# A nanobody against a tail assembly chaperone

The surface this nanobody covers is mostly helical, rich in methionine and bordered by acidic residues and loops. It belongs to a tail assembly chaperone, possibly a single domain of it.

Target: MAAKNDDLRVGYDIVFADGATRKIKPLTIRQLRSFMKVMDKMQDLDTEDTTQSMSDEDIDNMVEAAAIALSKVDKELSEDSDALEDALDLRCFGALMAASMGNDPNLDQ

Starting nanobody: QVQLQESGGGLVQPGGSLRLSCAASGSPYPPLLTGWYRQPPGKQREWVATILSSGISEYADSVKGRFAISRDNAKNTVYLQMNDLKPEDTAVYYCNAFVGIEYSWGQGTQVTVSS

Predicted starting complex, target first:
Amino acid sequence: MAAKNDDLRVGYDIVFADGATRKIKPLTIRQLRSFMKVMDKMQDLDTEDTTQSMSDEDIDNMVEAAAIALSKVDKELSEDSDALEDALDLRCFGALMAASMGNDPNLDQ
Amino acid sequence: QVQLQESGGGLVQPGGSLRLSCAASGSPYPPLLTGWYRQPPGKQREWVATILSSGISEYADSVKGRFAISRDNAKNTVYLQMNDLKPEDTAVYYCNAFVGIEYSWGQGTQVTVSS
Repeated sequence: MAAKNDDLRVGYDIVFADGATRKIKPLTIRQLRSFMKVMDKMQDLDTEDTTQSMSDEDIDNMVEAAAIALSKVDKELSEDSDALEDALDLRCFGALMAASMGNDPNLDQ
Repeated sequence: QVQLQESGGGLVQPGGSLRLSCAASGSPYPPLLTGWYRQPPGKQREWVATILSSGISEYADSVKGRFAISRDNAKNTVYLQMNDLKPEDTAVYYCNAFVGIEYSWGQGTQVTVSS
């Protein structure tokens, strides 16, 4: 008996800004490669002005990271960047990133 | 490996102020995304505020207008300025952060608002 372990992996329910709950599991290796490229882009930021609004580049990077994480969970949302922007806020984005890396977004264990 | 250290908690009277710090060590880069959470006595941990390294931030409704999150990327530190504190703000406050690809939690700092 060699059941796939995908359905048995720990996932975390995350409530998105559109009100829907989605179960987010750790990224596959393929997803991680793309995710790391997006993280590299986000780390090169000018950080001295705390009053500036989020730039289009910041929003694009957040949406791209979320799309990678959702590609196996909600493919239709992951391919619709306008809908994804409506489904994201910073609270759920932080939770999404934690769950994508295999961490409980609500607890530190 | 990245470590987060909260500080700045304590006992304060209602209406008072405290400034919490979340200092990241073990990386040359500032945190990409830092969140503050709190766990009131007998309750589950709840989200308070989040800031990106770009400075973009959001707050829970219960703290909007009273709390301000900020960062000092040169010191790899994120702050939570808490003003007009209420007894309901009593909790252990935790930060978490992404630094590089590493996701970490701090150990918490106690905030007690009591007359």

All structures and outcomes here are predictions from a model, with no experiment behind them. Numbering runs sequentially along each chain, not by an antibody scheme. Each trial alters the reference, the best binder so far.

## The hydrophobic face and its rim

Problem 1. Binder L33, in CDR1, rests on target F93 and G94. What does L33→F do?

Solution. Computed binding goes down, and the model cannot place the variant reliably. A ring may be too bulky this close to the target helix.

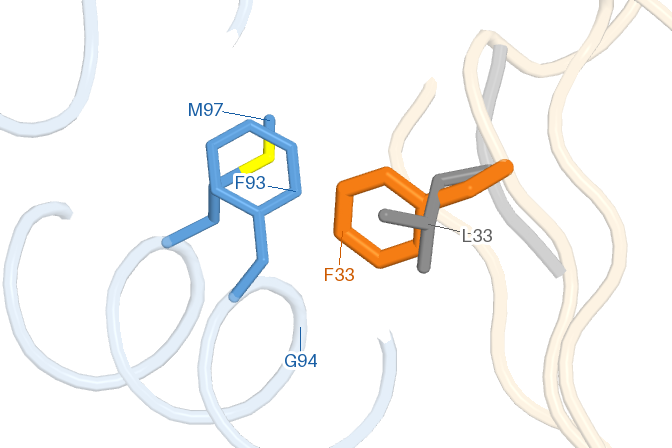
L33→F laid onto the reference pose near target F93 and G94, with the old side chain gray, the new one orange and target residues blue. Only one of the repeated predictions is pictured each time, with dashes for its possible hydrogen bonds; only those that persist from model to model count as bonds in the text.

Problem 2. In CDR2, binder L52 touches target L90, and binder I56 touches target M54. How does L52→H + I56→Q fare?

Solution. Predicted affinity falls sharply, with no dependable pose. Polar groups probably suit these greasy partners poorly, though neither substitution can be singled out.

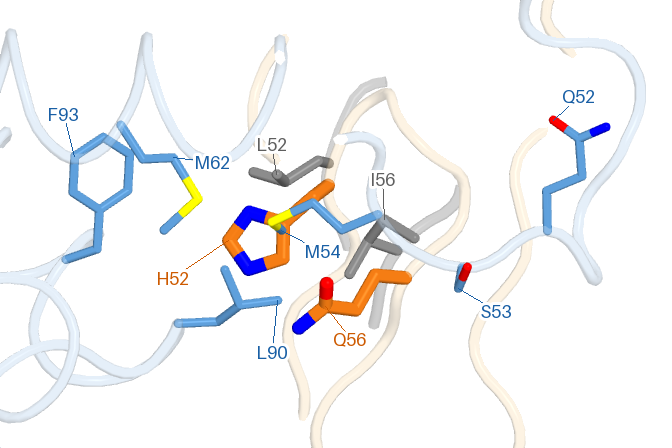
L52→H + I56→Q laid onto the reference pose near target M54 and L90.

Problem 3. What if L52→F alone replaces the leucine lying against target L90?

Solution. Computed binding goes down and the pose is uncertain. Phenylalanine is still hydrophobic, so shape may matter here.

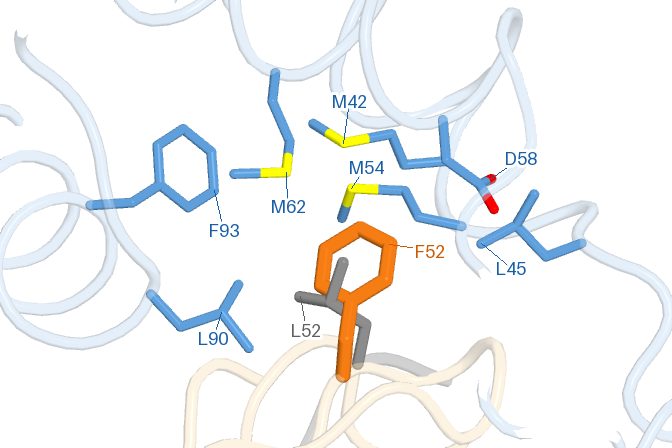
L52→F beside target M54, L90 and F93.

Problem 4. Binder L32 (CDR1) contacts target M39 and M42, while binder F98 (CDR3) covers target M97, A98 and M101. What follows from L32→I + F98→L?

Solution. Predicted affinity falls, and no trustworthy arrangement emerges. Two hydrophobic contacts are reshaped at once, so the cause stays open.

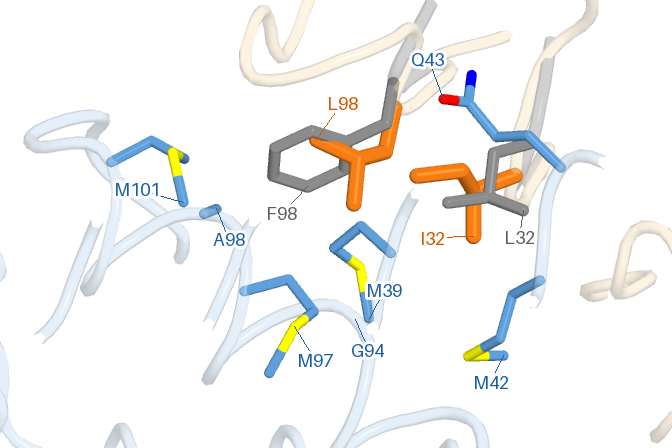
L32→I + F98→L among target M39, M42, M97 and M101.

Problem 5. How does F98→Q affect the same patch of target M97, A98 and M101?

Solution. Computed binding holds about steady, and the reference stays. Glutamine keeps only M97, and binder L33 loses target F93. New contacts, binder R45 with target L107 and binder I56 with target D58, may compensate.

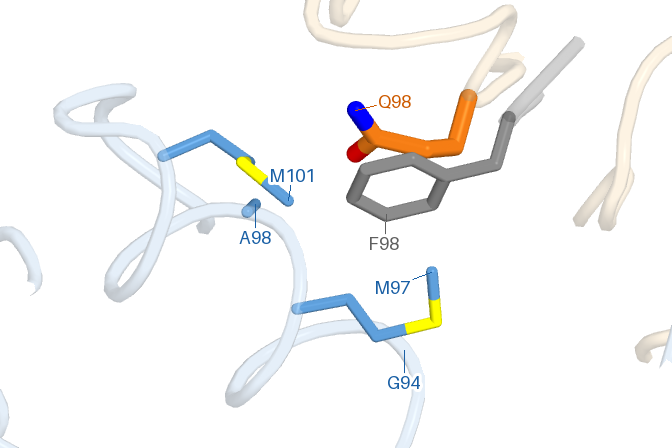
F98→Q beside target M97, A98 and M101.

Problem 6. Binder S54, in CDR2, just grazes target D58. What comes of S54→D?

Solution. Down goes computed binding, leaving the placement in doubt. Repulsion between neighbouring carboxylates is a likely cause.

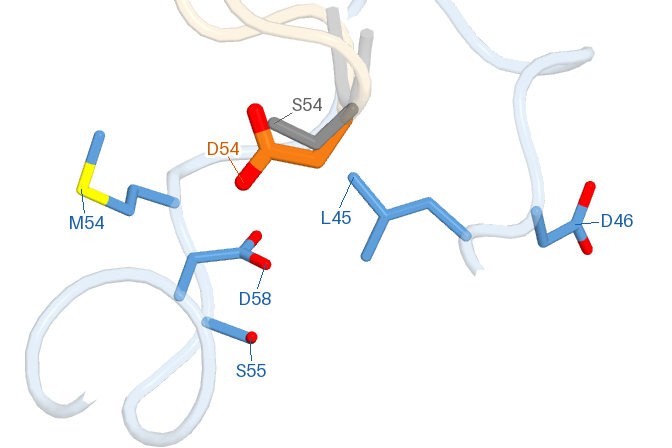
S54→D laid onto the reference pose near target D58.

Problem 7. Binder Y103, in CDR3, lies against target A98 and N103. What is the effect of Y103→F?

Solution. Predicted affinity falls and the pose becomes unreliable. Only the hydroxyl is removed, suggesting it matters, though the contacts do not show why.

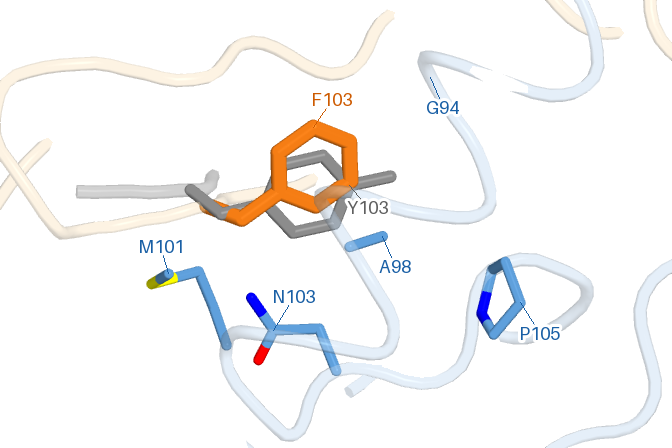
Y103→F near target A98 and N103.

Problem 8. And Y103→V, facing the same target A98 and N103?

Solution. Computed binding goes down here too, without a settled pose. Valine lacks both the hydroxyl and the reach, so this edge may need the whole tyrosine.

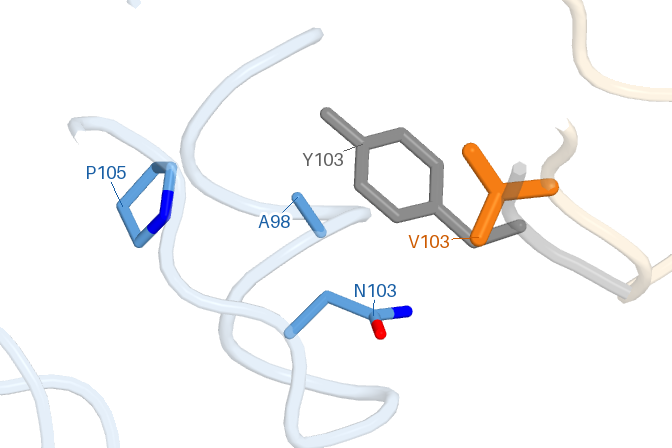
Y103→V near target A98, N103 and P105.

Problem 9. Binder T50, in CDR2, sits against target L90. What does T50→M bring?

Solution. The result is a fall in predicted affinity and an ill-defined complex. The longer side chain may lack room.

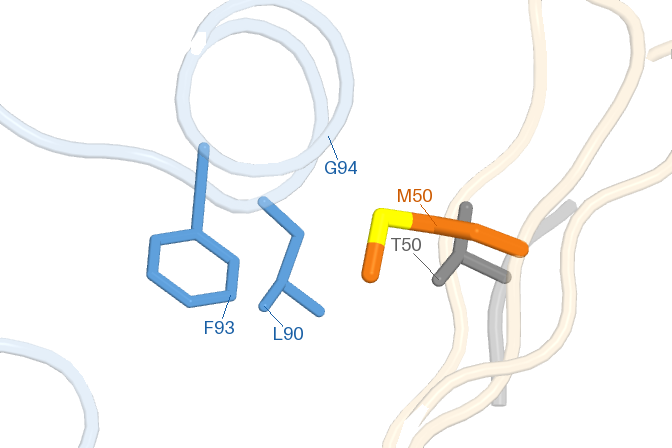
T50→M beside target L90 and F93.

## Around target M42 and Q43

Problem 10. Binder S53 (CDR2) brushes target M42, and binder I101 (CDR3) makes only faint contact with target M36 and M101. How does S53→K + I101→F compare?

Solution. Predicted affinity rises steeply, and both substitutions enter the reference. K53 hydrogen-bonds to the backbone of target M42, Q43 and L45 and leans on target T47, while F101 settles on target M39. Binder S54 gains a hydrogen bond to target D58, and binder I56 moves from target M54 to S55. Lysine plausibly caps exposed carbonyls at a helix end while the ring covers methionine, but their shares cannot be separated.

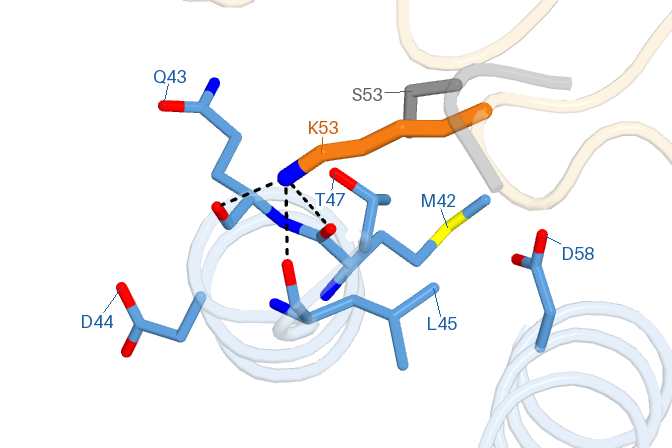
S53→K beside target M42, Q43, L45 and T47.

Problem 11. Binder G100, in CDR3, now only skims target Q43. What happens with G100→R?

Solution. Computed binding goes down a long way. Arginine forms a salt bridge with target D40 and touches target L45, but the pose shifts and binder N73 loses its hydrogen bond to target T47. Accommodating a large side chain probably costs more than the charge pair returns.

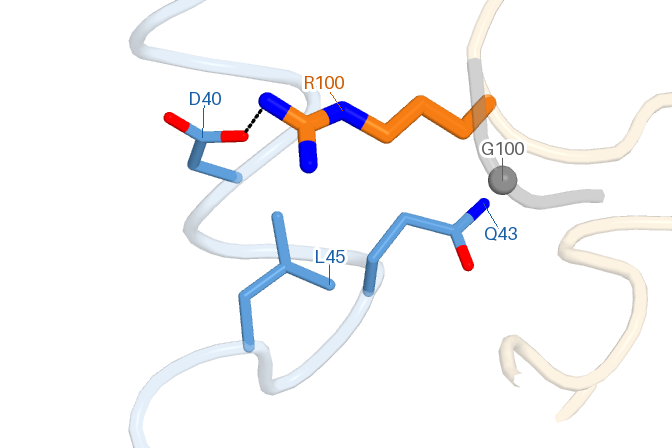
G100→R with target D40, Q43 and L45.

## Target L90 and the opposite flank

Problem 12. Binder E58, in CDR2, touches target D89 and L90 and hydrogen-bonds to the L90 backbone, its charge near that of D89. What does E58→Q change?

Solution. Computed binding goes up, and Q58 is carried forward. The amide keeps both interactions with L90 and no longer touches D89. Relief of repulsion is a possible, though tentative, explanation.

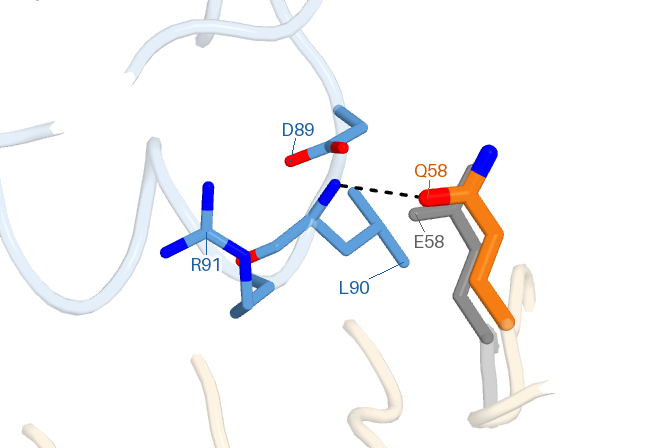
E58→Q beside target D89 and L90.

Problem 13. Binder L32 now contacts target M39, M42 and Q43. How does L32→I fare alone?

Solution. Predicted affinity rises, so I32 joins the reference. It keeps M42 and Q43 but releases M39, and binder F101 gains target D40. Isoleucine may fit better beside F101. The loss in trial 4 could therefore reflect F98→L or the earlier background.

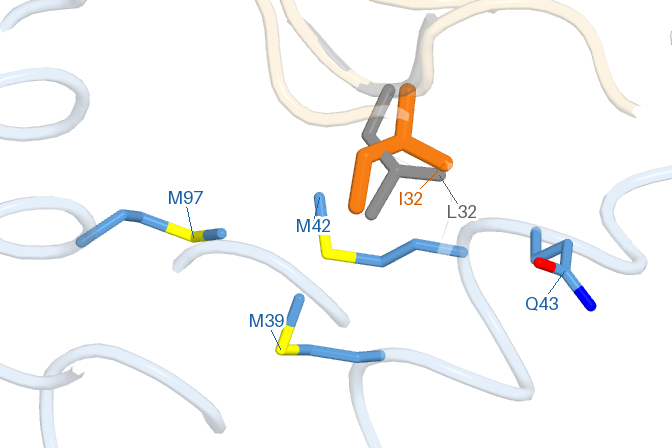
L32→I against target M39, M42 and Q43.

Problem 14. Binder K53 hydrogen-bonds to the backbone of target Q43 and L45 and touches target T47. What results from K53→R?

Solution. Predicted affinity falls. Arginine keeps those contacts and binder I32 picks up target M39, but binder N73, F98 and F101 let go of target T47, A98 and D40, respectively. The broader head group may nudge the interface out of place.

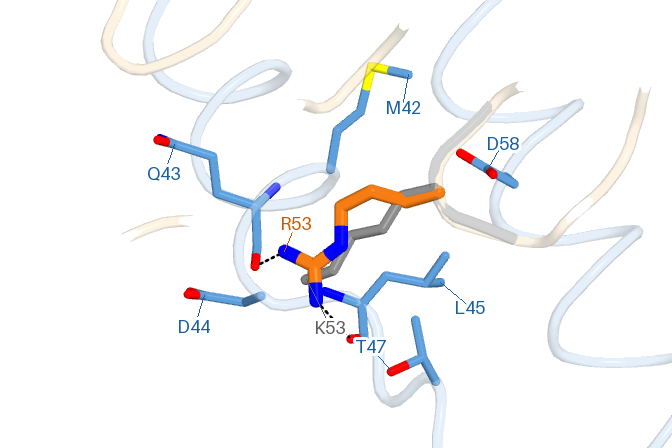
K53→R near target Q43, L45 and T47.

## CDR2 along the acidic edge

Problem 15. Binder Q58 rests on target L90 and hydrogen-bonds to its backbone. What does Q58→V do?

Solution. Computed binding goes down heavily, and no credible pose is found. Valine is short and its side chain cannot hydrogen-bond, which probably removes an anchor.

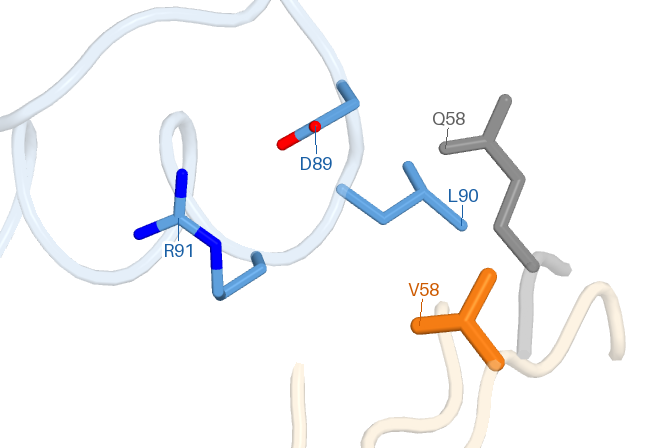
Q58→V near target D89, L90 and R91.

Problem 16. What about Q58→E, at that same contact with target L90?

Solution. Predicted affinity is essentially unchanged, and Q58 stays. Glutamate keeps the backbone bond while again approaching target D89. Since this reversal does not mirror trial 12, the charge penalty is doubtful, and the shared hydrogen bond seems more important.

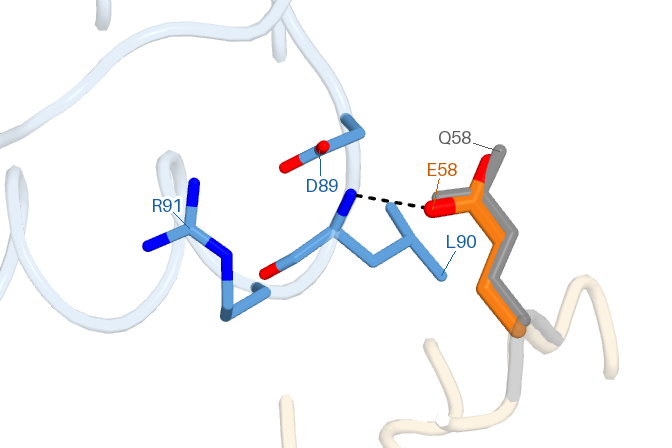
Q58→E beside target D89 and L90.

Problem 17. Binder I56 lies on target S55 and I59. How does I56→Y turn out?

Solution. Computed binding goes down. Tyrosine reaches target S53, M54 and L90 instead, and binder R71 gains a hydrogen bond to the backbone of target D49. However, binder S54 loses its packing on target M54 and D58 and its backbone hydrogen bond to D58. The ring probably displaces its neighbour.

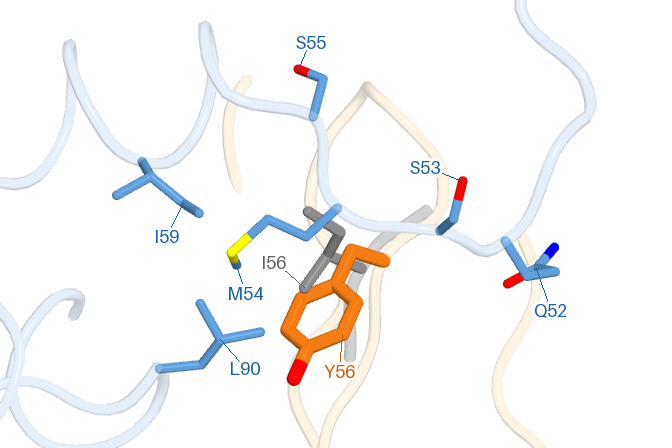
I56→Y among target S53, M54, S55, I59 and L90.

## What the target wants

The best design comes from trial 13 and carries L32→I + S53→K + E58→Q + I101→F. Its predicted affinity is far above that of the start, and its interface is modelled with confidence.

Final nanobody: QVQLQESGGGLVQPGGSLRLSCAASGSPYPPILTGWYRQPPGKQREWVATILKSGISQYADSVKGRFAISRDNAKNTVYLQMNDLKPEDTAVYYCNAFVGFEYSWGQGTQVTVSS

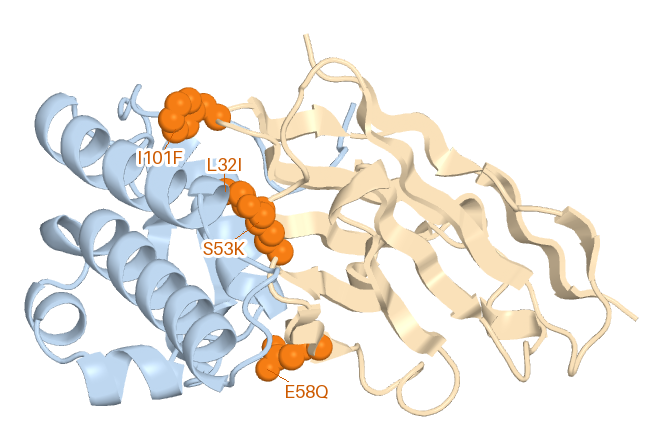
The final complex, with the target pale blue, the binder pale orange and the substituted side chains as orange spheres.

The predictions favor closely fitted hydrophobic side chains: binder I32 on target M42, L33 on target F93 and G94, and T50 and L52 on target L90, with I56 on target I59. Binder F101 covers target M36 and M39, although it was never tried alone, and Y103 suits target A98 and N103. Binder F98 lies on the methionine patch but tolerated glutamine in the starting design.

At the rim, they favor hydrogen bonds: binder K53 to the backbone of target Q43 and L45, S54 to target D58, and glutamine or glutamate at binder position 58 to the backbone of target L90.

In the binder, they argue against rings at 33, 52 and 56, methionine at 50, aspartate at 54, valine at 58, and phenylalanine or valine at 103. Arginine is disfavored at both 53 and 100, even where it makes a salt bridge.